The target was a DUF5329 domain-containing protein from Duganella: MRTTNILALSLALAFSTLATTASPALSAELPASSRAEIDTLLNRLGASGCQFSRNGSWYSSADARAHLTKKLNYLLEKKKLDGTEEFIKLGASSSSMSGKPYQVRCGDAQPMASQVWLTNELQAIRTKAAPAK

The starting binder was an antibody Fv, with heavy and light variable domains: VH: DVQLQESGPSLVKPSQTLSLTCSVTGDSITSKGWSWIRKFPGNRLEYMGYVNKEGSAFYNPSLKSRISITRDTSKNQYYLDLNSVTTEDTATYYCANGSGEYWGQGTLVTVSA VL: DIVLTQSPATLSVTPGNSVSLSCRASQSIIKGLHWYQQKSHESPRLLIKAASTRESGIPSRFSGSGSGTDFTLSINSVETEDFGMYFCQQGYNTHRTFGGGTKLEIK

A model of the two together, with the target as the first chain:
Amino acid sequence: MRTTNILALSLALAFSTLATTASPALSAELPASSRAEIDTLLNRLGASGCQFSRNGSWYSSADARAHLTKKLNYLLEKKKLDGTEEFIKLGASSSSMSGKPYQVRCGDAQPMASQVWLTNELQAIRTKAAPAK
Amino acid sequence: DVQLQESGPSLVKPSQTLSLTCSVTGDSITSKGWSWIRKFPGNRLEYMGYVNKEGSAFYNPSLKSRISITRDTSKNQYYLDLNSVTTEDTATYYCANGSGEYWGQGTLVTVSA
Amino acid sequence: DIVLTQSPATLSVTPGNSVSLSCRASQSIIKGLHWYQQKSHESPRLLIKAASTRESGIPSRFSGSGSGTDFTLSINSVETEDFGMYFCQQGYNTHRTFGGGTKLEIK
Repeated sequence: MRTTNILALSLALAFSTLATTASPALSAELPASSRAEIDTLLNRLGASGCQFSRNGSWYSSADARAHLTKKLNYLLEKKKLDGTEEFIKLGASSSSMSGKPYQVRCGDAQPMASQVWLTNELQAIRTKAAPAK
Repeated sequence: DVQLQESGPSLVKPSQTLSLTCSVTGDSITSKGWSWIRKFPGNRLEYMGYVNKEGSAFYNPSLKSRISITRDTSKNQYYLDLNSVTTEDTATYYCANGSGEYWGQGTLVTVSA
Repeated sequence: DIVLTQSPATLSVTPGNSVSLSCRASQSIIKGLHWYQQKSHESPRLLIKAASTRESGIPSRFSGSGSGTDFTLSINSVETEDFGMYFCQQGYNTHRTFGGGTKLEIK
């Protein structure tokens, strides 16, 4: 007794149609306001006088700025950024090689995660950019 | 037990350089950061700057053209130099470690013609 | 500069009562705030570090709280030895700053 289930063919076509219409989205385009925020963030980092760790070594704020500028340029070239928070996450939070979180030490203060420090600095940037009361 | 003691002049003339010494006992000067802080008449504190345990100095930007903080590891001392003083530099000057657990007793410096 | 604003400027209290002293930062300093006491003719004394960690030897009636921009020093059951000046100080960045102080005085 042959009962070919037409319902199975319907489900296959639905999956086919959904798969062919679900093209991968292109990388997000970085807004000009986010680019300005990132530039300001890197300037503040470079002028901070703090030390920045990656892969177990501590670097000057100038060296850290140079390193993050290279990561920024790479991410921009590949169109992998849609905002400032994503730059902090992808470029500045941890090593892709070791998985170790990057850290910041300002003078003799206790080190903190670079993601925490950069997010806090971004908050300061956004507060200064807010309209006058 | 860590102890700090300020020494230097109590009276300085305007336009001169104020030079103070902090003598540290009970710890190596390279094991900690070390600060200079001053208290003005009227109970206002100002953080002047500090030198970290690696020997790098960080200064209050309002003083940056006039201030120098240095150390001599062989004498276990660190120093404040404040150039071109005016009467507004009259204050009690304190040395302290960078995290603020240990303070000198303070030394009053008067800037007067 | 990170500006620290302390309030009130003067606080009058009867011994045995409890008080709270405020420190507000002009930007978030996370927990990078420290509290000092300074009595007449004495050097400053560290009370609280990193917003809430009491320094060794400081009585338990002193406590700190807050993060970001708003910080509080609390003194439960003020004793006569507690009268004097109280300063907050930020150590978040390399340009460290003090607040203007709160004078705690007997009512």

Residues are numbered sequentially along each chain, not by an antibody scheme. All structures and binding effects described here were computed, not measured.

The site on the target combined helical residues (R44, A47, S48, V116, W117, N120, E121, A124 and K128), the strand residue Q51 and loop residues (G49, C50, C106 to A109, and M112).

At the start, light Q27 in CDR-L1 lay against target A124, light S28 hydrogen-bonded to target N120, and light I30 rested on target M112 and N120. In CDR-L3, light Y92 covered target M112, W117 and E121 and hydrogen-bonded to N120 and E121. Light T94 hydrogen-bonded to the target S48 backbone and touched G49 and C106. In CDR-H2, heavy Y50 met target G107 and heavy F58 met target G49. Each trial altered the best design so far, called the incumbent.

## Trial 1: heavy 32

With K to L at heavy position 32, the binder was predicted to bind the target far less readily. Neither side chain at this CDR-H1 position made a lasting contact with the target, so the contacts did not explain the loss. The starting design remained the incumbent.

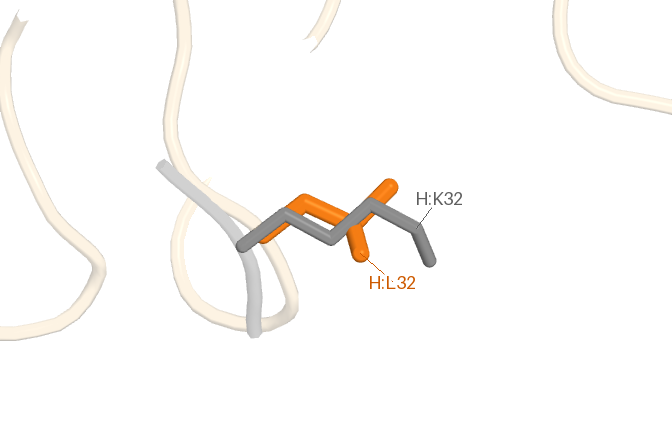
K to L at heavy 32, with the old side chain gray and the new one orange; target residues, blue in these close-ups, are too distant to appear. Only one of the repeated predictions is pictured each time, with dashes for its possible hydrogen bonds; a bond that most other predictions lack is treated as absent in the text.

## Trial 2: light 94

For T to K at light position 94, the computed affinity was much lower than the incumbent's. Threonine had sat by target S48, G49 and C106, whereas the lysine variant could not be placed reliably on the target. This uncharged patch probably offered little to compensate for burying a charge. Threonine stayed.

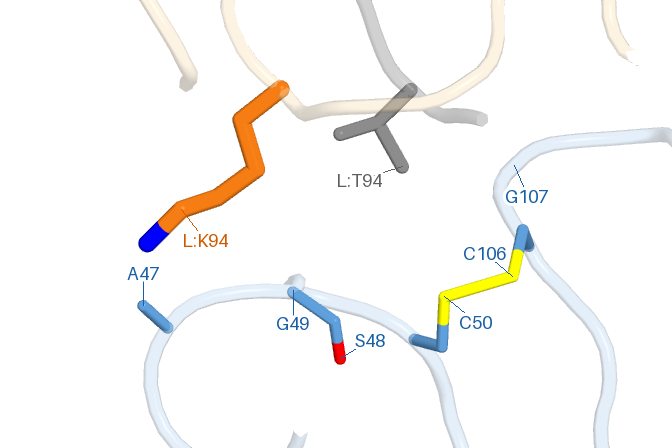
T to K at light 94, with target A47 to C50, C106 and G107.

## Trial 3: heavy 53 and light 92

When K to N at heavy position 53 and Y to H at light position 92 were introduced, the modelled complex was far weaker. No trustworthy binding arrangement emerged. Heavy K53 in CDR-H2 had made no stable contact, while light Y92 had both packed and hydrogen-bonded against the target helix. The shorter histidine was therefore the likelier cause, though the pair was never separated. Both were discarded.

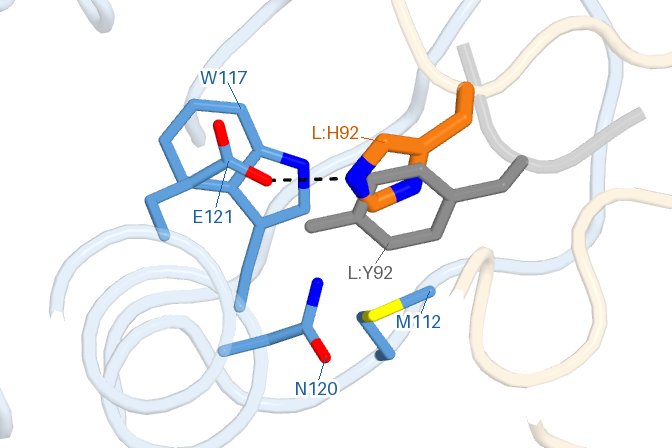
Y to H at light 92, with target M112, W117, N120 and E121.

## Trial 4: light 30 and 94

The mutant with I to G at light position 30 and T to I at light position 94 was expected to bind less avidly than the incumbent. Glycine left target M112 and only grazed N120. Isoleucine, lacking a hydroxyl, gave up the hydrogen bond to target S48 and kept only the contact with C106.

Hydrogen bonds to target N120 from the light S28 backbone and light Y92 also disappeared. New contacts elsewhere, including a hydrogen bond from light Q27 to target E121, apparently did not compensate. Neither substitution was kept.

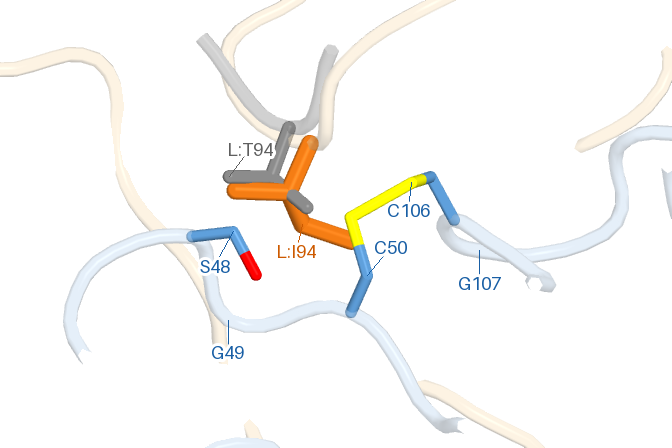
T to I at light 94, with target S48, G49, C50, C106 and G107.

## Trial 5: light 30 and 32

When I to F at light position 30 and G to N at light position 32 were introduced into the incumbent, predicted binding improved. Phenylalanine retained the contacts with target M112 and N120 and also reached V116. Asparagine brushed target A109, where glycine had made no regular contact. Light Q27 and Y92 gained hydrogen bonds to target E121 and W117, respectively, while light S28 lost one to N120.

A broad nonpolar ring plausibly suited the methionine and valine surface, but the gain belonged to the pair. Both were carried forward.

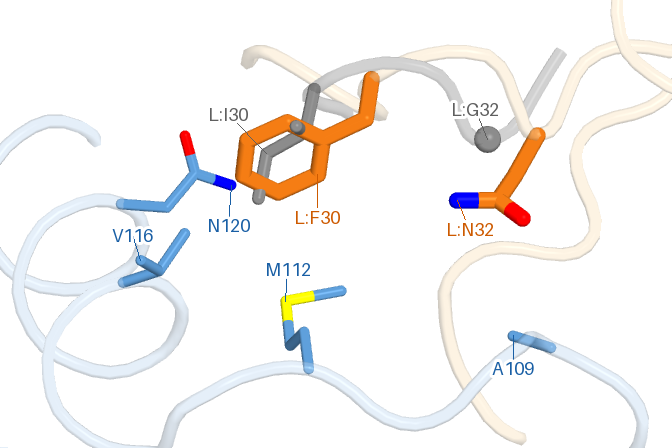
I to F at light 30 and G to N at light 32, with target A109, M112, V116 and N120.

## Trial 6: heavy 58

With F to H at heavy position 58, the binder was predicted to engage the target far less readily. Phenylalanine had lain against target G49, and histidine hardly reached it. Glycine leaves its backbone exposed, a flat surface that a larger, less polar ring may cover better. This apparently outweighed new contacts from light N32 to target A109 and from the light G91 backbone to target D108. Phenylalanine stayed.

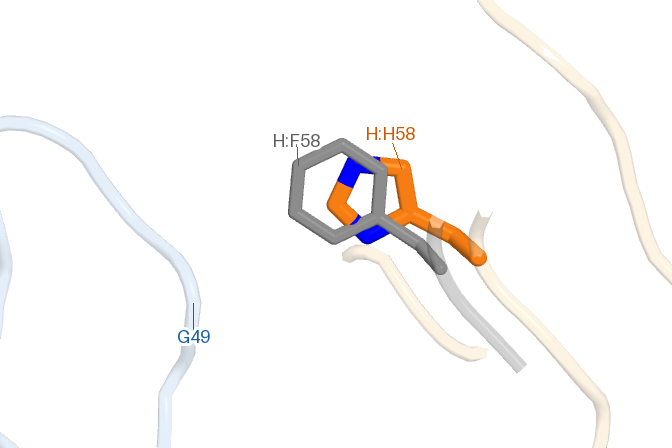
F to H at heavy 58, with target G49.

## Trial 7: light 28

The variant with S to R at light position 28 had a lower computed affinity than the incumbent. Both residues hydrogen-bonded to target N120 through their backbone. Arginine thus added bulk and charge without finding a partner, although no lost contact accounted for the decline. Serine was retained.

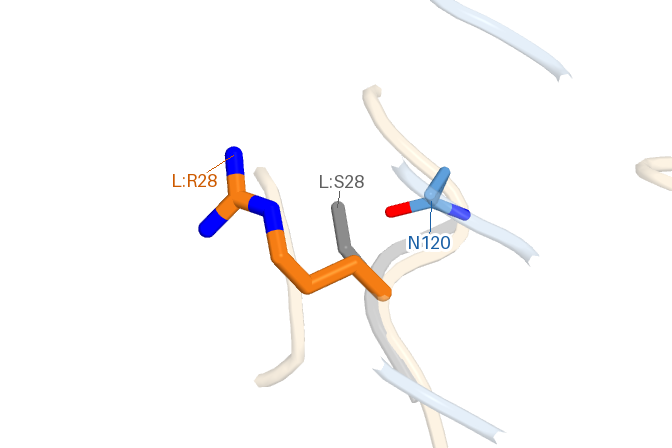
S to R at light 28, with target N120.

## Trial 8: light 30

When F to Y at light position 30 was introduced, the predicted complex was much weaker. Phenylalanine had packed against target M112, V116 and N120, but the tyrosine variant had no dependable placement. The only chemical difference was a hydroxyl, which may have been crowded or left without a hydrogen-bond partner on this largely nonpolar surface. Light F30 stayed.

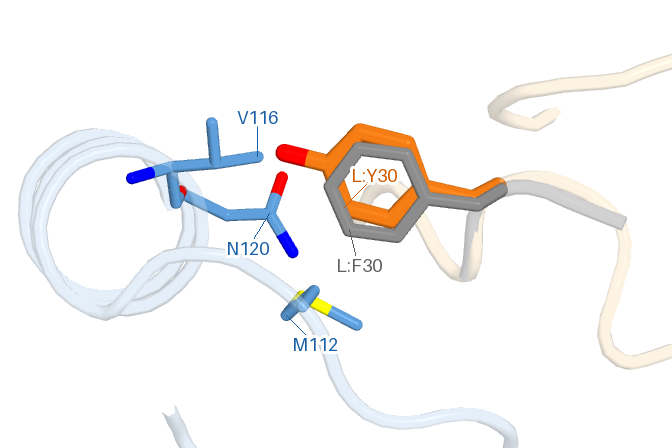
F to Y at light 30, overlaid on the earlier design's pose, with target M112, V116 and N120.

## Trial 9: light 55 and 94

The mutant with E to L at light position 55 and T to M at light position 94 was expected to bind more avidly than the incumbent. Light 55 in CDR-L2 made no persistent contact in either form. Methionine extended the packing at light 94 from target G49 to C106 and G107, and now bonded to S48 backbone to backbone.

Next door, light N93 settled against target S48 and light H95 hydrogen-bonded to the target A47 backbone, although light R96 lost a salt bridge with target D108. A flexible, uncharged side chain seemed to fit between the target's loops. This double mutant became the incumbent.

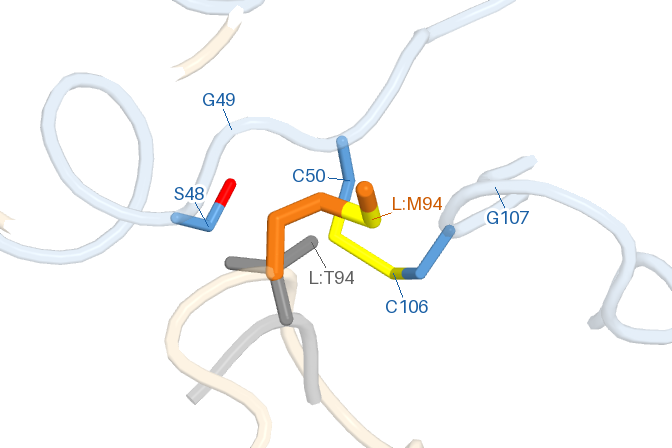
T to M at light 94, with target S48, G49, C50, C106 and G107.

## Trial 10: light 92 and 96

When Y to L at light position 92 and R to K at light position 96 were introduced into the incumbent, modelled binding was greatly weakened. Tyrosine had hydrogen-bonded to target W117, N120 and E121 and packed against W117 and E121. Leucine, with neither ring nor hydroxyl, kept only a backbone hydrogen bond to W117.

Lysine lost arginine's glancing contact with target G107 and D108, and light H95 let go of target A47. The tyrosine's contacts looked the larger loss, but either substitution could have contributed. Both were dropped.

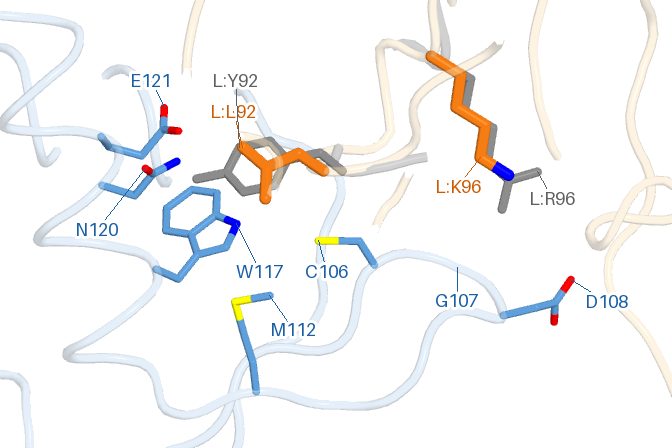
Y to L at light 92 and R to K at light 96, with target C106 to D108, M112, W117, N120 and E121.

## Trial 11: heavy 50 and 58

With Y to F at heavy position 50 and F to N at heavy position 58, the binder was predicted to bind less readily. Heavy F50 left target G107 and merely skimmed D108. Heavy N58, like histidine earlier, scarcely met target G49.

Light Q27 also lost a hydrogen bond to target R44, and light N93 and M94 lost their contacts with target S48. The original heavy-chain rings may therefore have helped seat the light chain. The incumbent stood.

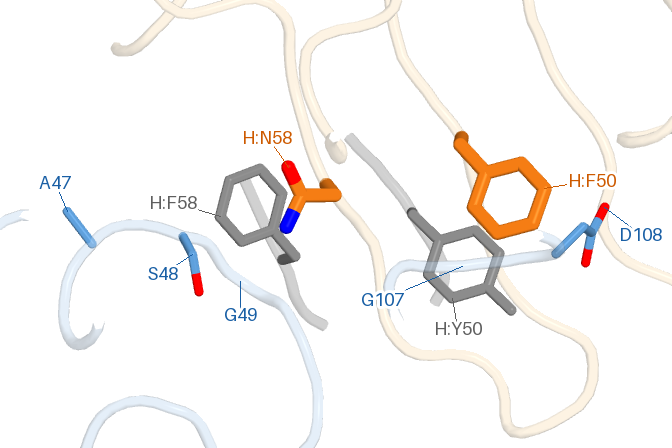
Y to F at heavy 50 and F to N at heavy 58, with target A47, S48, G49, G107 and D108.

## Trial 12: light 94

For M to T at light position 94, the computed affinity fell below the incumbent's. Threonine hydrogen-bonded to the target S48 backbone and touched G49, but no longer reached C106 or G107. The contacts of light N93 and H95 with target S48 and A47 vanished too.

Because light L55 was still present, this reversal showed that methionine itself contributed to the predicted gain. It was kept.

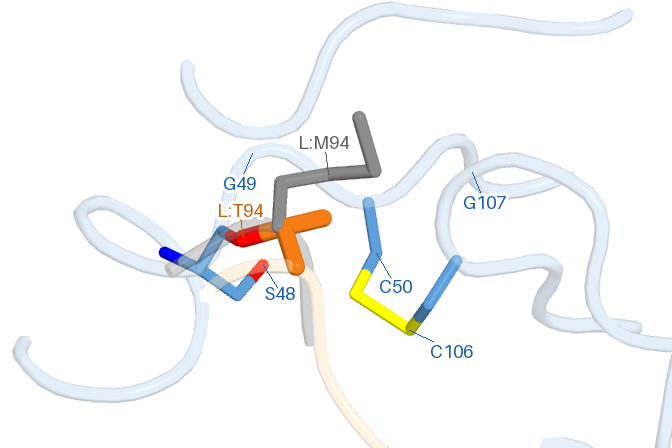
M to T at light 94, with target S48, G49, C50, C106 and G107.

## Trial 13: heavy 50 and light 92

When Y to E at heavy position 50 and Y to L at light position 92 were introduced, the modelled complex was far weaker. Glutamate lost the contact with target G107, and its charge may have been unwelcome near D108. Leucine again kept only a backbone hydrogen bond to target W117, and light H95 again released target A47. Those repeated losses pointed to light 92, without clearing heavy 50. Both tyrosines stayed.

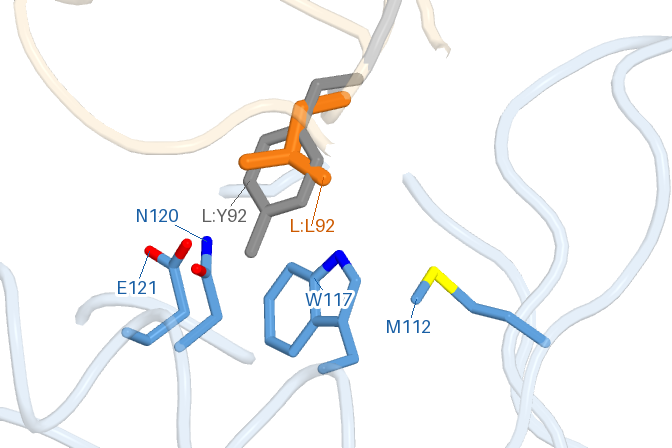
Y to L at light 92, with target M112, W117, N120 and E121.

## Trial 14: heavy 98 and light 96

The mutant with G to E at heavy position 98 and R to L at light position 96 was expected to bind far less avidly than the incumbent. Heavy G98 in CDR-H3 and light R96 had both lain at the edge of target D108, and the variant yielded no credible pose. Adding an acid while removing a base beside an aspartate was plausibly unfavorable, though crowding at the former glycine was also possible. Neither substitution was retained.

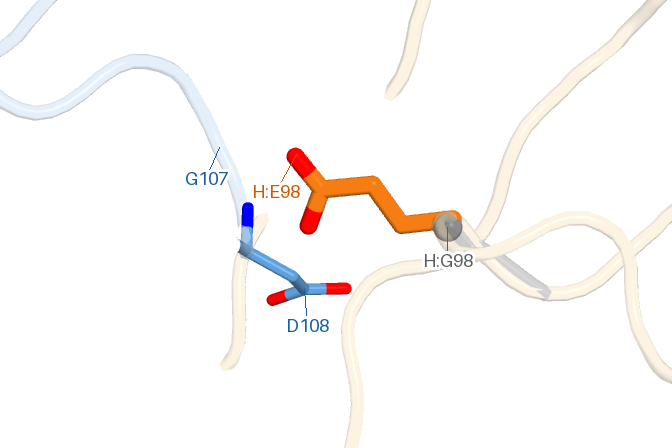
G to E at heavy 98, overlaid on the earlier design's pose, with target G107 and D108.

## Trial 15: light 91

When G to I at light position 91 was introduced into the incumbent, predicted binding improved. Glycine had only brushed target C106 and A109, whereas isoleucine packed against the A109 methyl group. Light R96 regained its salt bridge with target D108 and hydrogen-bonded to the target C106 backbone. Isoleucine probably filled a small gap and may have steadied CDR-L3. It was carried forward.

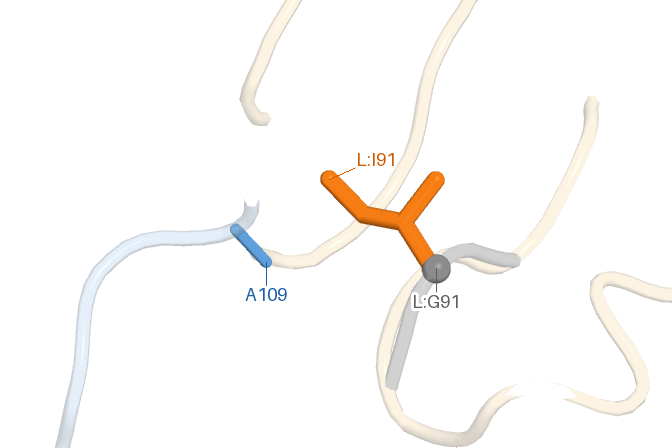
G to I at light 91, with target A109.

## Trial 16: heavy 50 and 98

With Y to F at heavy position 50 and G to K at heavy position 98, the binder was predicted to bind far less readily. Lysine formed a salt bridge with target D108, which glycine had only grazed, but phenylalanine lost tyrosine's contact with target G107. Light N93 and M94 came away from target S48, and M94 from C50.

The same losses at target S48 had accompanied heavy F50 in trial 11, suggesting a role for the tyrosine hydroxyl. Alternatively, heavy 98 may have lacked room for a long side chain of either charge. The incumbent was unchanged.

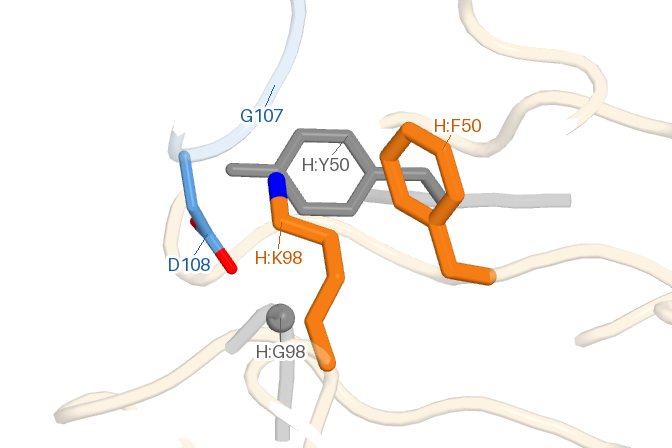
Y to F at heavy 50 and G to K at heavy 98, with target G107 and D108.

## The final design

The best design overall came from trial 15: VH: DVQLQESGPSLVKPSQTLSLTCSVTGDSITSKGWSWIRKFPGNRLEYMGYVNKEGSAFYNPSLKSRISITRDTSKNQYYLDLNSVTTEDTATYYCANGSGEYWGQGTLVTVSA VL: DIVLTQSPATLSVTPGNSVSLSCRASQSIFKNLHWYQQKSHESPRLLIKAASTRLSGIPSRFSGSGSGTDFTLSINSVETEDFGMYFCQQIYNMHRTFGGGTKLEIK

It carried light F30, N32, L55, I91 and M94, with the heavy chain unchanged. Its interface was modelled with confidence, and its predicted binding was far stronger than the starting design's.

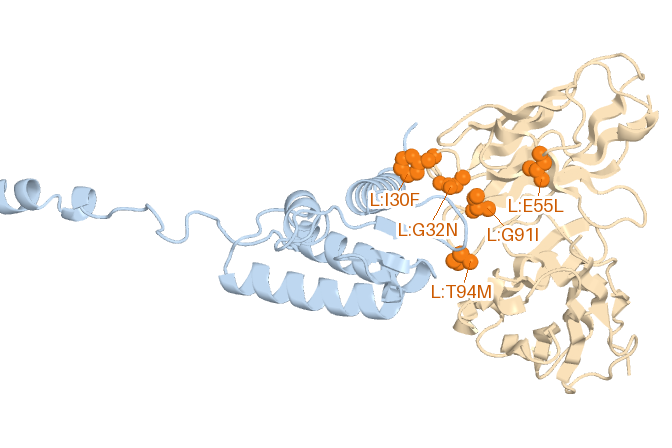
The final complex, with the target pale blue, the binder pale orange and side chains that differ from the start as orange spheres.

## What this target wants

The predictions favored an interface carried mainly by CDR-L1 and CDR-L3. Against the target's helical face, they favored phenylalanine at light 30, covering M112, V116 and N120, and tyrosine at light 92, combining ring packing with hydrogen bonds to N120 and E121. Light Q27 and S28 added polar contacts along the edge.

Against the target's loops, they favored flexible, uncharged methionine at light 94 across G49, C50, C106 and G107, and nonpolar isoleucine at light 91 on A109. Light R96 supplied a positive partner for target D108, while the rings of heavy Y50 and F58 covered target G107 and G49. The separate value of light N32 and L55 remained unknown.

The predictions disfavored an added hydroxyl at light 30, lysine at light 94, arginine at light 28, a smaller polar residue at heavy 58 and, for no visible reason, leucine at heavy 32. Replacing light Y92, light R96 or heavy Y50, or putting a charge at heavy 98, also fared poorly, though these were only tested in pairs. Overall, the predictions favored close nonpolar packing that preserved the surrounding hydrogen bonds, and a new salt bridge did not make up for losing them.